The target was the fibronectin type-III domain of human myomesin-3.

Target sequence: APYGFALLNCGKNEMVIGWKPPKRRGGGKILGYFLDQHDSEELDWHAVNQQPIPTRVCKVSDLHEGHFYEFRARAANWAGVGELSAPSSLFECKEW

Starting nanobody (VHH), numbered sequentially: EVQLLESGGGLVQPGGSLRLSCAASGFTSDDLIMSWVRQAPGKGPEWVSGIINRDGYTYYADSVQGRFTISRDNSKNTLYLQMNSLRAEDTAVYYCARIAYEDGGSRDPNNFKVSRGQGTLVTVSS

A model of the two together, with the target as the first chain:
């Protein structure tokens, strides 16, 4: 599973989130990632992307200023999707 | 107080290269991230690249992936941005930013301070 989530930049209503590839690369090349977000004030997780993200970074938009968000991800290869990561630390959405 | 001073900007033709430097005073082991952010005329700030202090992992915005390289020389307390294959769209004031844990003993990602320099202008024009 992906790991090492980092908040790389933060605006009033957006975050740039980075992560690290799974430590075990297995037999398959990683083609992309699926990222979920969770606002700590809400019950449910929401998908960030519908198409795989080919890199290890994503700008997440339409966030509520002052809310705390956590993220989780899974890698995809040609055989399917891998194990879902543990949630990241909570990150506050406030302009840097 | 950390002070950041960007340099290396200037006028360059499309396809050209520049290397930006950011000299920082007071780097500590508590540094979390160093980054480059740019602001084009009439636009909001755009994150360009970042490097994580702990493990050296680098990250790039899609718009610069493959053309820009971020690096850090800890012995000189200096952050670099090597910019190759420059385009007119890269014209902006480039700012260096430092993100560090505020209270030294805590590694809470929300307990941090952001420092930003005054910027260096990069103009890409024929």
């Amino acid at each position: 599973a992906p790991y090492g989530f980092a908040l790389l930049n933060c605006g009033k209503n957006e975050m740039v989130i980075g992560w690290k590839p799974p430590k075990r690369r297995g037999g398959g090349k990683i083609l992309g990632y699926f990222l979920d977000q969770h606002d700590s004030e809400e019950l449910d997780w929401h998908a960030v992307n519908q198409q795989p993200i080919p890199t290890r970074v994503c700008k997440v938009s339409d966030l509520h200023e002052g809310h705390f968000y956590e993220f989780r991800a899974r890698a995809a290869n040609w055989a399917g999707v891998g194990e879902l990561s543990a949630p990241s630390s909570l990150f506050e959405c406030k302009e840097w | 107080e950390v002070q950041l001073l960007e340099s290396g900007g200037g006028l360059v033709q499309p396809g050209g290269s520049l290397r930006l430097s950011c000299a920082a005073s007071g780097f500590t082991s508590d540094d979390l991230i160093m980054s480059w952010v740019r602001q084009a005329p009439g636009k909001g700030p755009e994150w360009v690249s970042g490097i994580i202090n702990r493990d050296g992992y680098t990250y790039y915005a899609d718009s610069v992936q493959g053309r820009f390289t971020i690096s850090r020389d800890n012995s000189k307390n200096t952050l670099y941005l090597q910019m190759n294959s420059l385009r007119a769209e890269d014209t902006a004031v480039y700012y260096c930013a430092r993100i560090a844990y505020e209270d030294g003993g805590s590694r809470d990602p929300n307990n941090f301070k952001v420092s930003r320099g005054q910027g260096t202008l990069v103009t890409v024009s024929s």

All structures and effects on binding described here were computed, so they are plausible estimates rather than measurements.

The first variant, p.Ile33Asp/p.Val114Tyr, ranked lower than the starting design, which remained the current lead. The binder's Ile33, in CDR1, had grazed target Leu7 and Leu8, while Val114 in CDR3 had rested against target Trp96. The variant could not be placed reliably on the target. A charge beside the leucines or a bulky ring beside the tryptophan could each have been unfavorable.

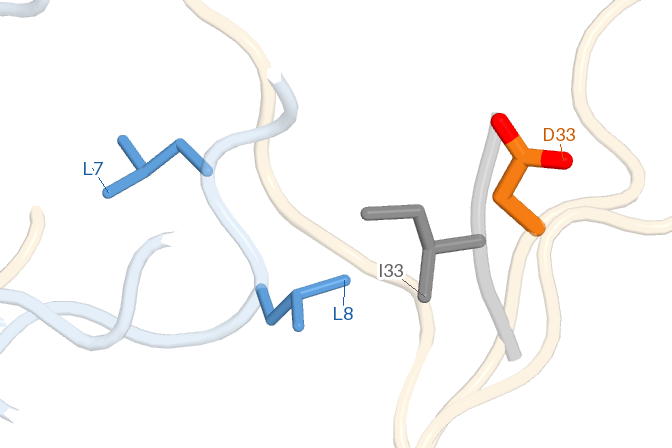
p.Ile33Asp near target Leu7 and Leu8, overlaid on the earlier pose, with the old side chain gray, the new one orange and target residues blue. Dashes in these pictures mark polar contacts in a single prediction; some don't hold up in repeat predictions, and the text doesn't count them.

Next, p.Tyr57Asn/p.Thr58Ser in CDR2 ranked far lower than the current lead. Tyr57 had lain against target Lys20, and the backbone of Thr58 had hydrogen-bonded to target Arg56. No dependable binding mode emerged. Serine can offer the same backbone bond, so losing the aromatic surface beside the lysine seemed the likelier cost, though the edits were not separated.

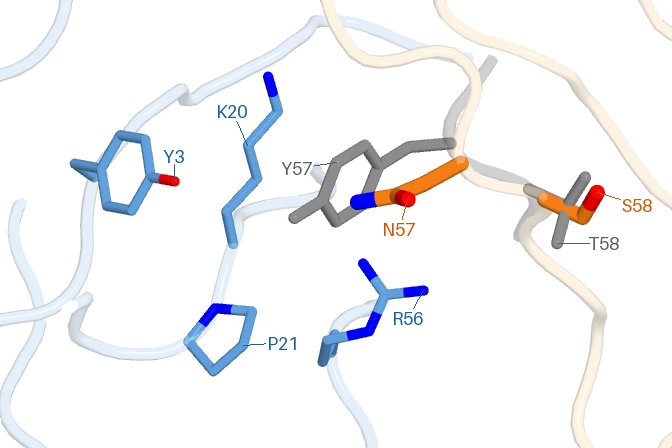
p.Tyr57Asn/p.Thr58Ser overlaid on the earlier pose, with target Lys20 and Arg56.

A lower rank followed p.Asp55Glu/p.Tyr57Ile/p.Asn110His. In CDR2, Asp55 had formed a salt bridge with target Lys20, the lysine that Tyr57 touched. In CDR3, Asn110 had met target Phe68 and Phe91 and hydrogen-bonded to the backbone of Leu90 and Glu92. The variant's placement was uncertain. Glutamate kept the charge with a longer reach, but the combination may have disturbed the fit of both loops.

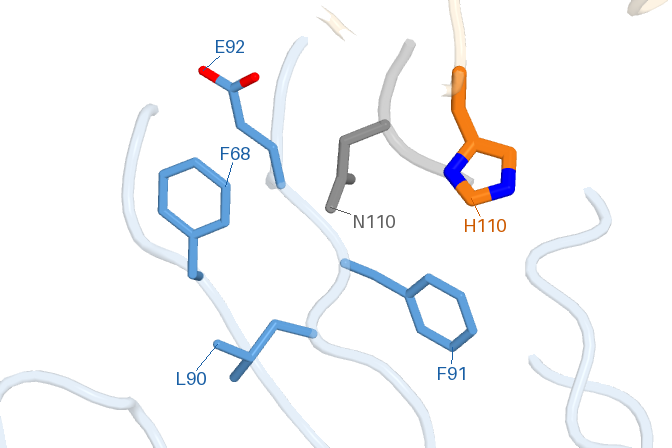
p.Asn110His overlaid on the earlier pose, among target Phe68, Leu90, Phe91 and Glu92.

With p.Ile33Phe/p.Tyr57His, the design ranked far lower. Phenylalanine added bulk where Ile33 had lightly touched target Leu7 and Leu8, and histidine offered target Lys20 a smaller, more polar ring than tyrosine. Either could have spoiled the fit, but there was no trustworthy complex to inspect.

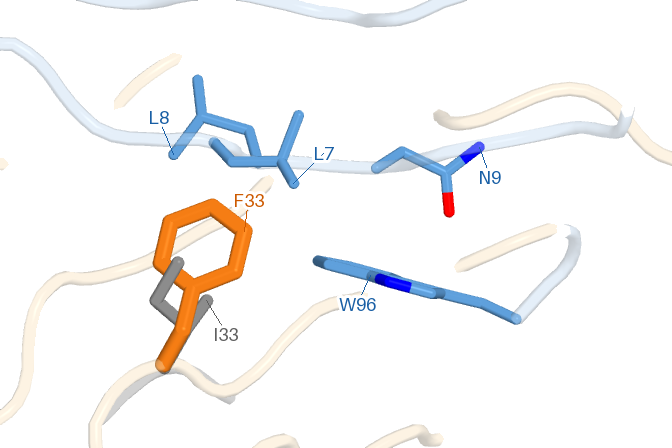
p.Ile33Phe overlaid on the earlier pose, with target Leu7, Leu8, Asn9 and Trp96.

The CDR2 variant p.Tyr57Ala/p.Thr58Leu/p.Tyr59Val ranked lower. Tyr59 had spanned target Leu8, Gly18 and Arg56, hydrogen-bonding to Arg56 and to the backbone of Trp19. Valine has neither that reach nor a hydroxyl, and alanine removed most of the side chain that had met target Lys20. Leucine could in principle have kept the backbone bond at 58, so the lost rings were the more plausible cause, although the new contacts were unresolved.

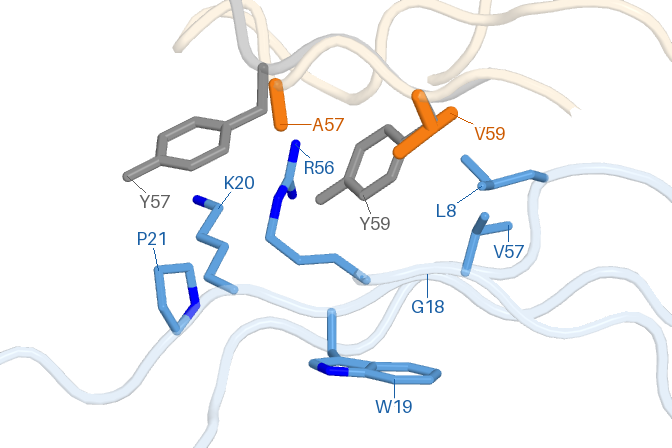
p.Tyr57Ala/p.Tyr59Val overlaid on the earlier pose, with target Leu8, Gly18, Trp19, Lys20 and Arg56.

The pair p.Tyr57Gln/p.Asn110Val ranked far lower and left the starting design in place. Glutamine replaced the ring beside target Lys20 with a flexible polar chain. Valine's side chain could not reproduce the hydrogen bonds from Asn110 to the target backbone at Leu90 and Glu92. No reliable arrangement was predicted, and neither edit could be singled out.

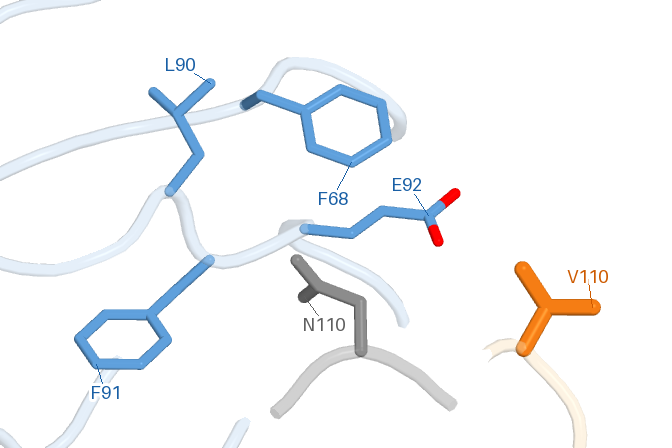
p.Asn110Val overlaid on the earlier pose, beside target Phe68, Leu90, Phe91 and Glu92.

The variant p.Ile52Ser/p.Tyr57Phe/p.Phe112Ile ranked higher and became the current lead. In CDR2, Phe57 kept the contact with target Lys20 and also reached Pro21, while Ser52 gave up a faint contact with target Ala6. In CDR3, Ile112 lay against target Phe91, whereas Phe112 had met Trp96.

Unedited residues adjusted too. Tyr59 gained contact with target Val57, Tyr101 in CDR3 hydrogen-bonded to the backbone of target Leu7, and Pro109 shifted from target Phe91 to Phe68. Asn110 lost its bonds to the target backbone, suggesting that they were dispensable. A ring without a hydroxyl may have better suited the proline and the lysine's hydrocarbon stem, but the gain belonged to the edits as a set.

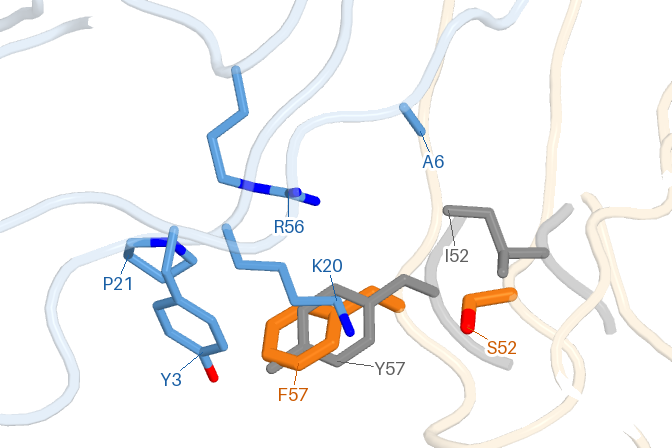
p.Ile52Ser/p.Tyr57Phe with target Ala6, Lys20 and Pro21.

Made on that lead, p.Phe57Tyr/p.Ser106Gly ranked far lower. It restored the hydroxyl to the ring beside target Lys20 and Pro21, and altered a CDR3 residue whose backbone had hydrogen-bonded to target Ser89. The resulting complex was too uncertain to read. Tyrosine had been accommodated in the starting design, so the hydroxyl need not have explained the whole drop; glycine may also have loosened the loop.

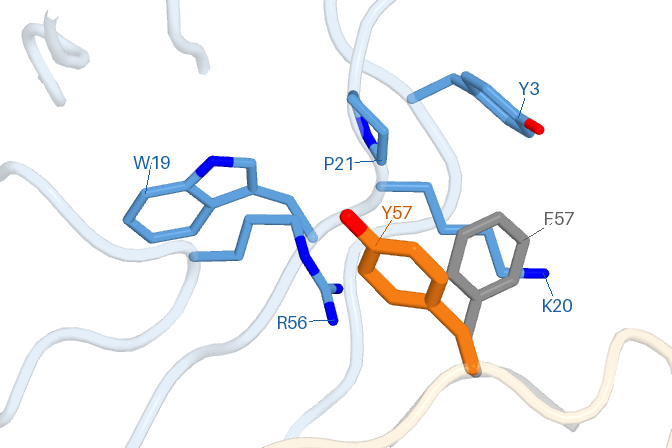
p.Phe57Tyr overlaid on the earlier pose, near target Lys20, Pro21 and Arg56.

Combining p.Phe57Leu/p.Tyr101Ala gave a far lower rank. Leucine kept a hydrophobic side chain but lacked the flat face that Phe57 had presented to target Lys20 and Pro21. Alanine truncated the CDR3 residue that had bonded to the backbone of target Leu7. Both loops may have lost support, though the variant had no well-defined position from which to judge.

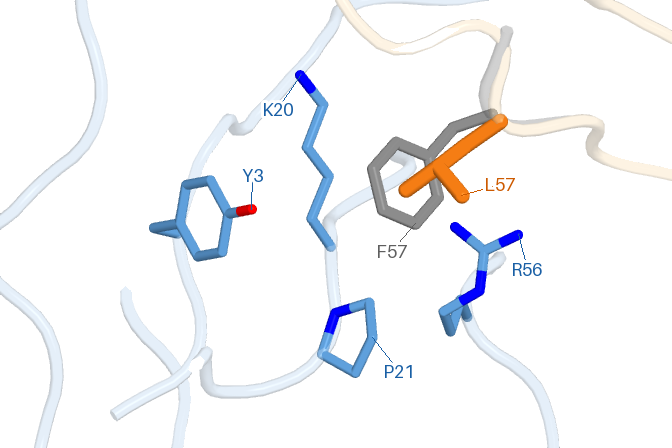
p.Phe57Leu overlaid on the earlier pose, with target Lys20, Pro21 and Arg56.

The edits p.Phe57Trp/p.Tyr59Lys ranked far lower than the current lead. Tryptophan enlarged the ring beside target Lys20 and Pro21, and lysine replaced a tyrosine that had covered target Leu8, Gly18, Arg56 and Val57. The new contacts could not be established. A positive charge was probably a poor match for this partly hydrophobic patch, bordered by the target's own lysine and arginine.

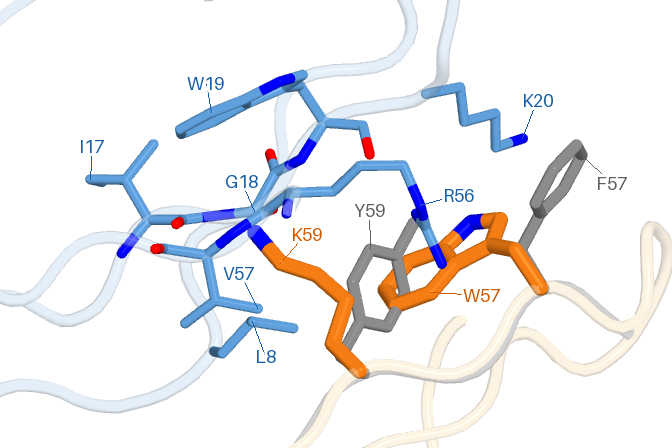
p.Phe57Trp/p.Tyr59Lys overlaid on the earlier pose, with target Leu8, Gly18, Lys20, Arg56 and Val57.

With p.Ser52Ile/p.Asn110Arg, the design ranked higher, and both edits were carried forward. The restored Ile52 brushed target Ala6 and Lys20, where serine had made no lasting contact. Arg110 lightly touched target Phe68 as well as Glu92, which Asn110 had only skimmed. Meanwhile, Phe57 lost contact with target Pro21, Tyr59 with target Val57, and Ile112 with target Phe91. The contacts alone did not explain the gain. Extra hydrophobic surface at 52 or a positive charge near the glutamate may have helped, although no salt bridge to Glu92 appeared.

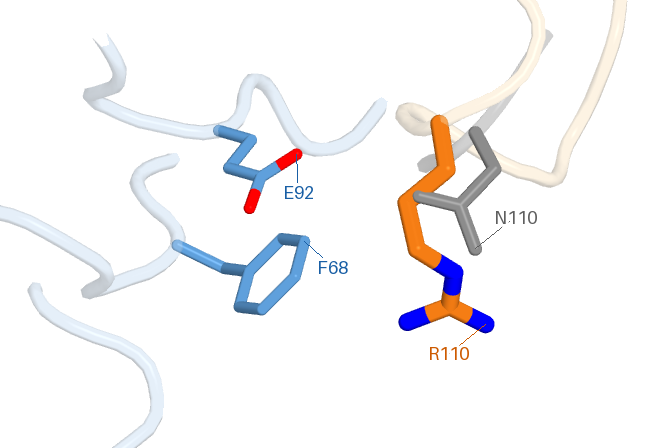
p.Asn110Arg beside target Phe68 and Glu92.

In CDR2, p.Ile52Val/p.Asp55Tyr/p.Phe57Asp ranked far lower. The acid and the aromatic ring effectively traded places: Tyr55 leaned on target Lys20, and Asp57 took over the salt bridge but lost the contact that Phe57 had by then made with target Arg56. Val52 only grazed target Ala6 and Leu8. A salt bridge to Lys20 was apparently not enough, and the placement of acid and ring probably mattered.

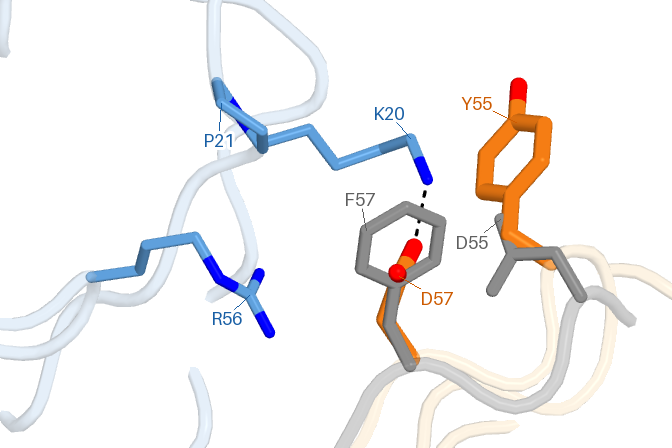
p.Asp55Tyr/p.Phe57Asp with target Lys20, Pro21 and Arg56.

The rank was far lower for p.Ile52Arg/p.Ile99Leu. Ile52 had sat near target Ala6 and Lys20, and Ile99 in CDR3 against target Trp96. The variant was modelled in a different pose, with Arg52 on target Pro52 and Pro54 and Leu99 on target Gly80. A long cation near Lys20, or altered branching against Trp96, may have disfavored the original arrangement.

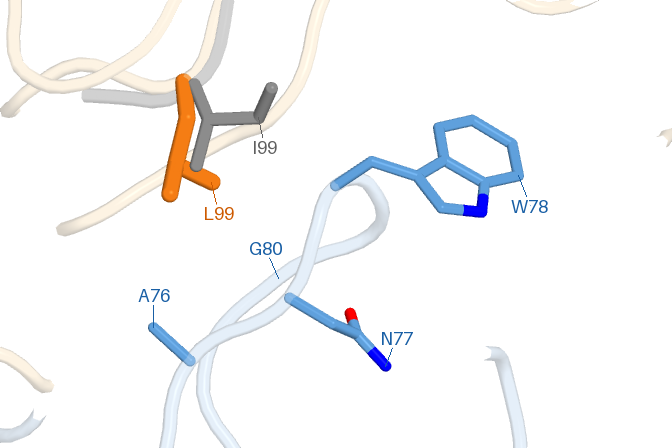
p.Ile99Leu with target Ala76, Asn77, Trp78 and Gly80, the old binder overlaid on the new pose.

The CDR3 variant p.Arg107Ile/p.Pro109Ala ranked about level with the current lead and was not kept. Arg107 had made no consistent contact, whereas Ile107 just reached target Leu90. Ala109 retained target Phe68 but lost the proline's contacts with Leu90 and Phe91, and Phe57 drew away from target Arg56. Either this stretch tolerated change or the edits offset each other.

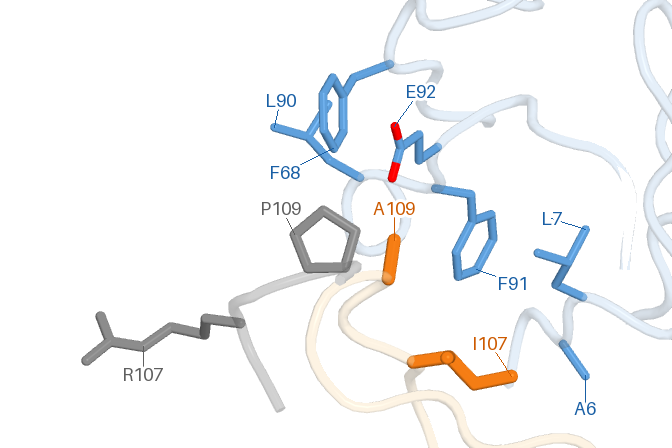
p.Arg107Ile/p.Pro109Ala with target Phe68, Leu90 and Phe91.

Introducing p.Asp55Trp/p.Phe57Trp left the design ranked far lower. Trp57 kept the contacts with target Lys20 and Arg56 and added Pro21, but Trp55 made only glancing contact with Lys20 in place of the salt bridge. The wider aromatic coverage apparently did not make up for the lost charge pair, and the large rings may also have crowded the loop.

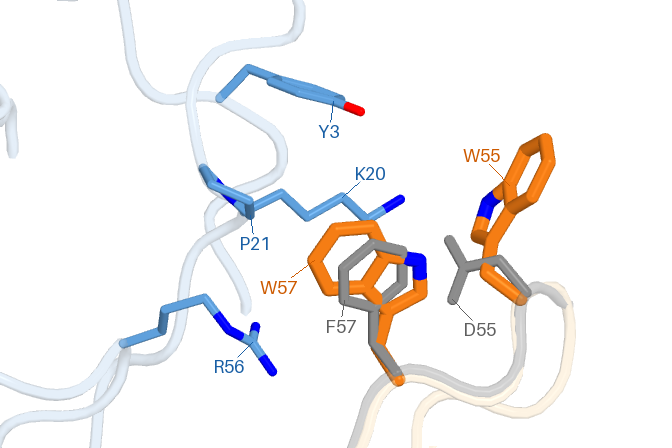
p.Asp55Trp/p.Phe57Trp with target Lys20, Pro21 and Arg56.

The pair p.Ser35Arg/p.Phe57Leu ranked lower. In CDR1, Arg35 hydrogen-bonded to target Asn9, where serine had only brushed Leu8. Leu57 still met target Lys20 but no longer Arg56. Elsewhere, Tyr101 lost its bond to the backbone of target Leu7, and Pro109 lost contact with target Leu90. The new bond may have come at the price of displacing CDR3, or leucine may have been a poor substitute for the ring.

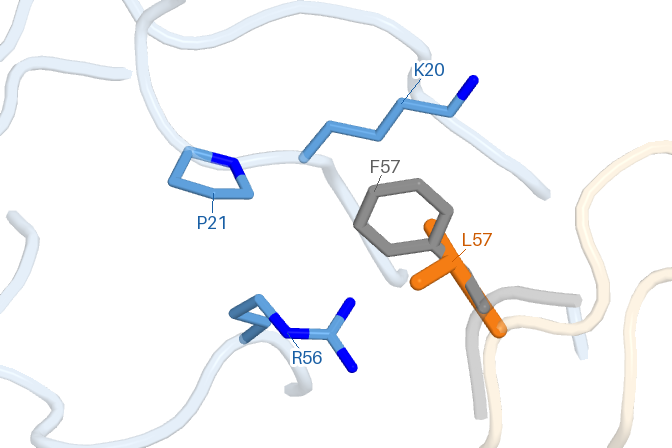
p.Phe57Leu beside target Lys20, Pro21 and Arg56.

The CDR2 edits p.Asn53Val/p.Thr58Asp ranked higher and were both kept. Asp58 preserved the backbone hydrogen bond to target Arg56 and added a salt bridge to it, while Phe57 lost its contact with that arginine. Position 53 had no stable target contact before or after. The new charge pair was the likeliest source of the gain, though an effect of valine on the loop's shape could not be excluded.

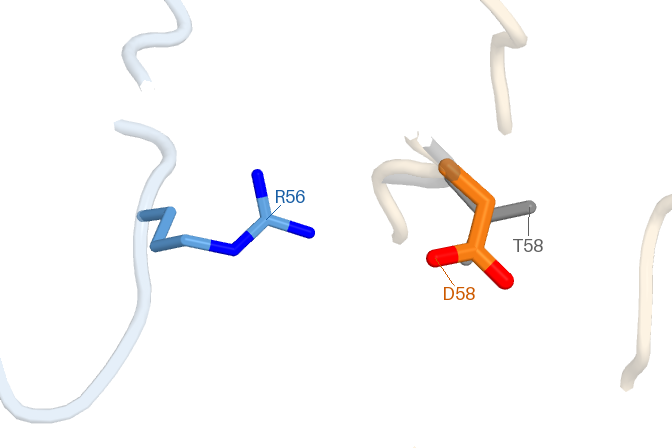
p.Thr58Asp beside target Arg56.

This last variant was the best overall and ranked far higher than the starting design. It carried p.Asn53Val/p.Tyr57Phe/p.Thr58Asp/p.Asn110Arg/p.Phe112Ile, with position 52 back at isoleucine, and its interface was predicted with confidence.

Final sequence: EVQLLESGGGLVQPGGSLRLSCAASGFTSDDLIMSWVRQAPGKGPEWVSGIIVRDGFDYYADSVQGRFTISRDNSKNTLYLQMNSLRAEDTAVYYCARIAYEDGGSRDPRNIKVSRGQGTLVTVSS

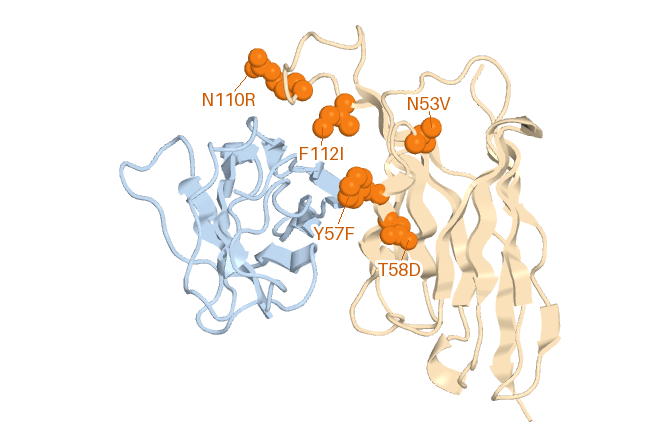
The whole final complex, with the target pale blue, the binder pale orange and the side chains that differ from the start as orange spheres.

Taken together, the predictions favored a CDR2 that met the target's basic loop residues with acids and aromatic rings. Binder Asp55 paired with target Lys20 and Asp58 with target Arg56, while Phe57 lay against Lys20 and Tyr59 covered target Leu8, Gly18 and Arg56. Every variant that replaced Phe57, Asp55 or Tyr59 ranked lower, although each carried other edits too.

On the target's strands, the favored design used hydrophobic side chains: Ile33 against target Leu8, and the unedited framework residue Trp47 across target Leu8, Asn9, Val16 and Val57. In CDR3, the branched aliphatic residues Ile99, Ile112 and Val114 gathered around target Trp96. Pro109 met target Phe68, Leu90 and Phe91, and the long side chain of Arg110 also rested on Phe68.

The predictions went against combinations that removed or moved the acid at 55, stripped the rings from 57 or 59, put tryptophan at 57, or placed a positive charge at 35, 52 or 59. Because no edit was made alone, these preferences remained inferences, best supported for the acid and rings surrounding target Lys20 and Arg56.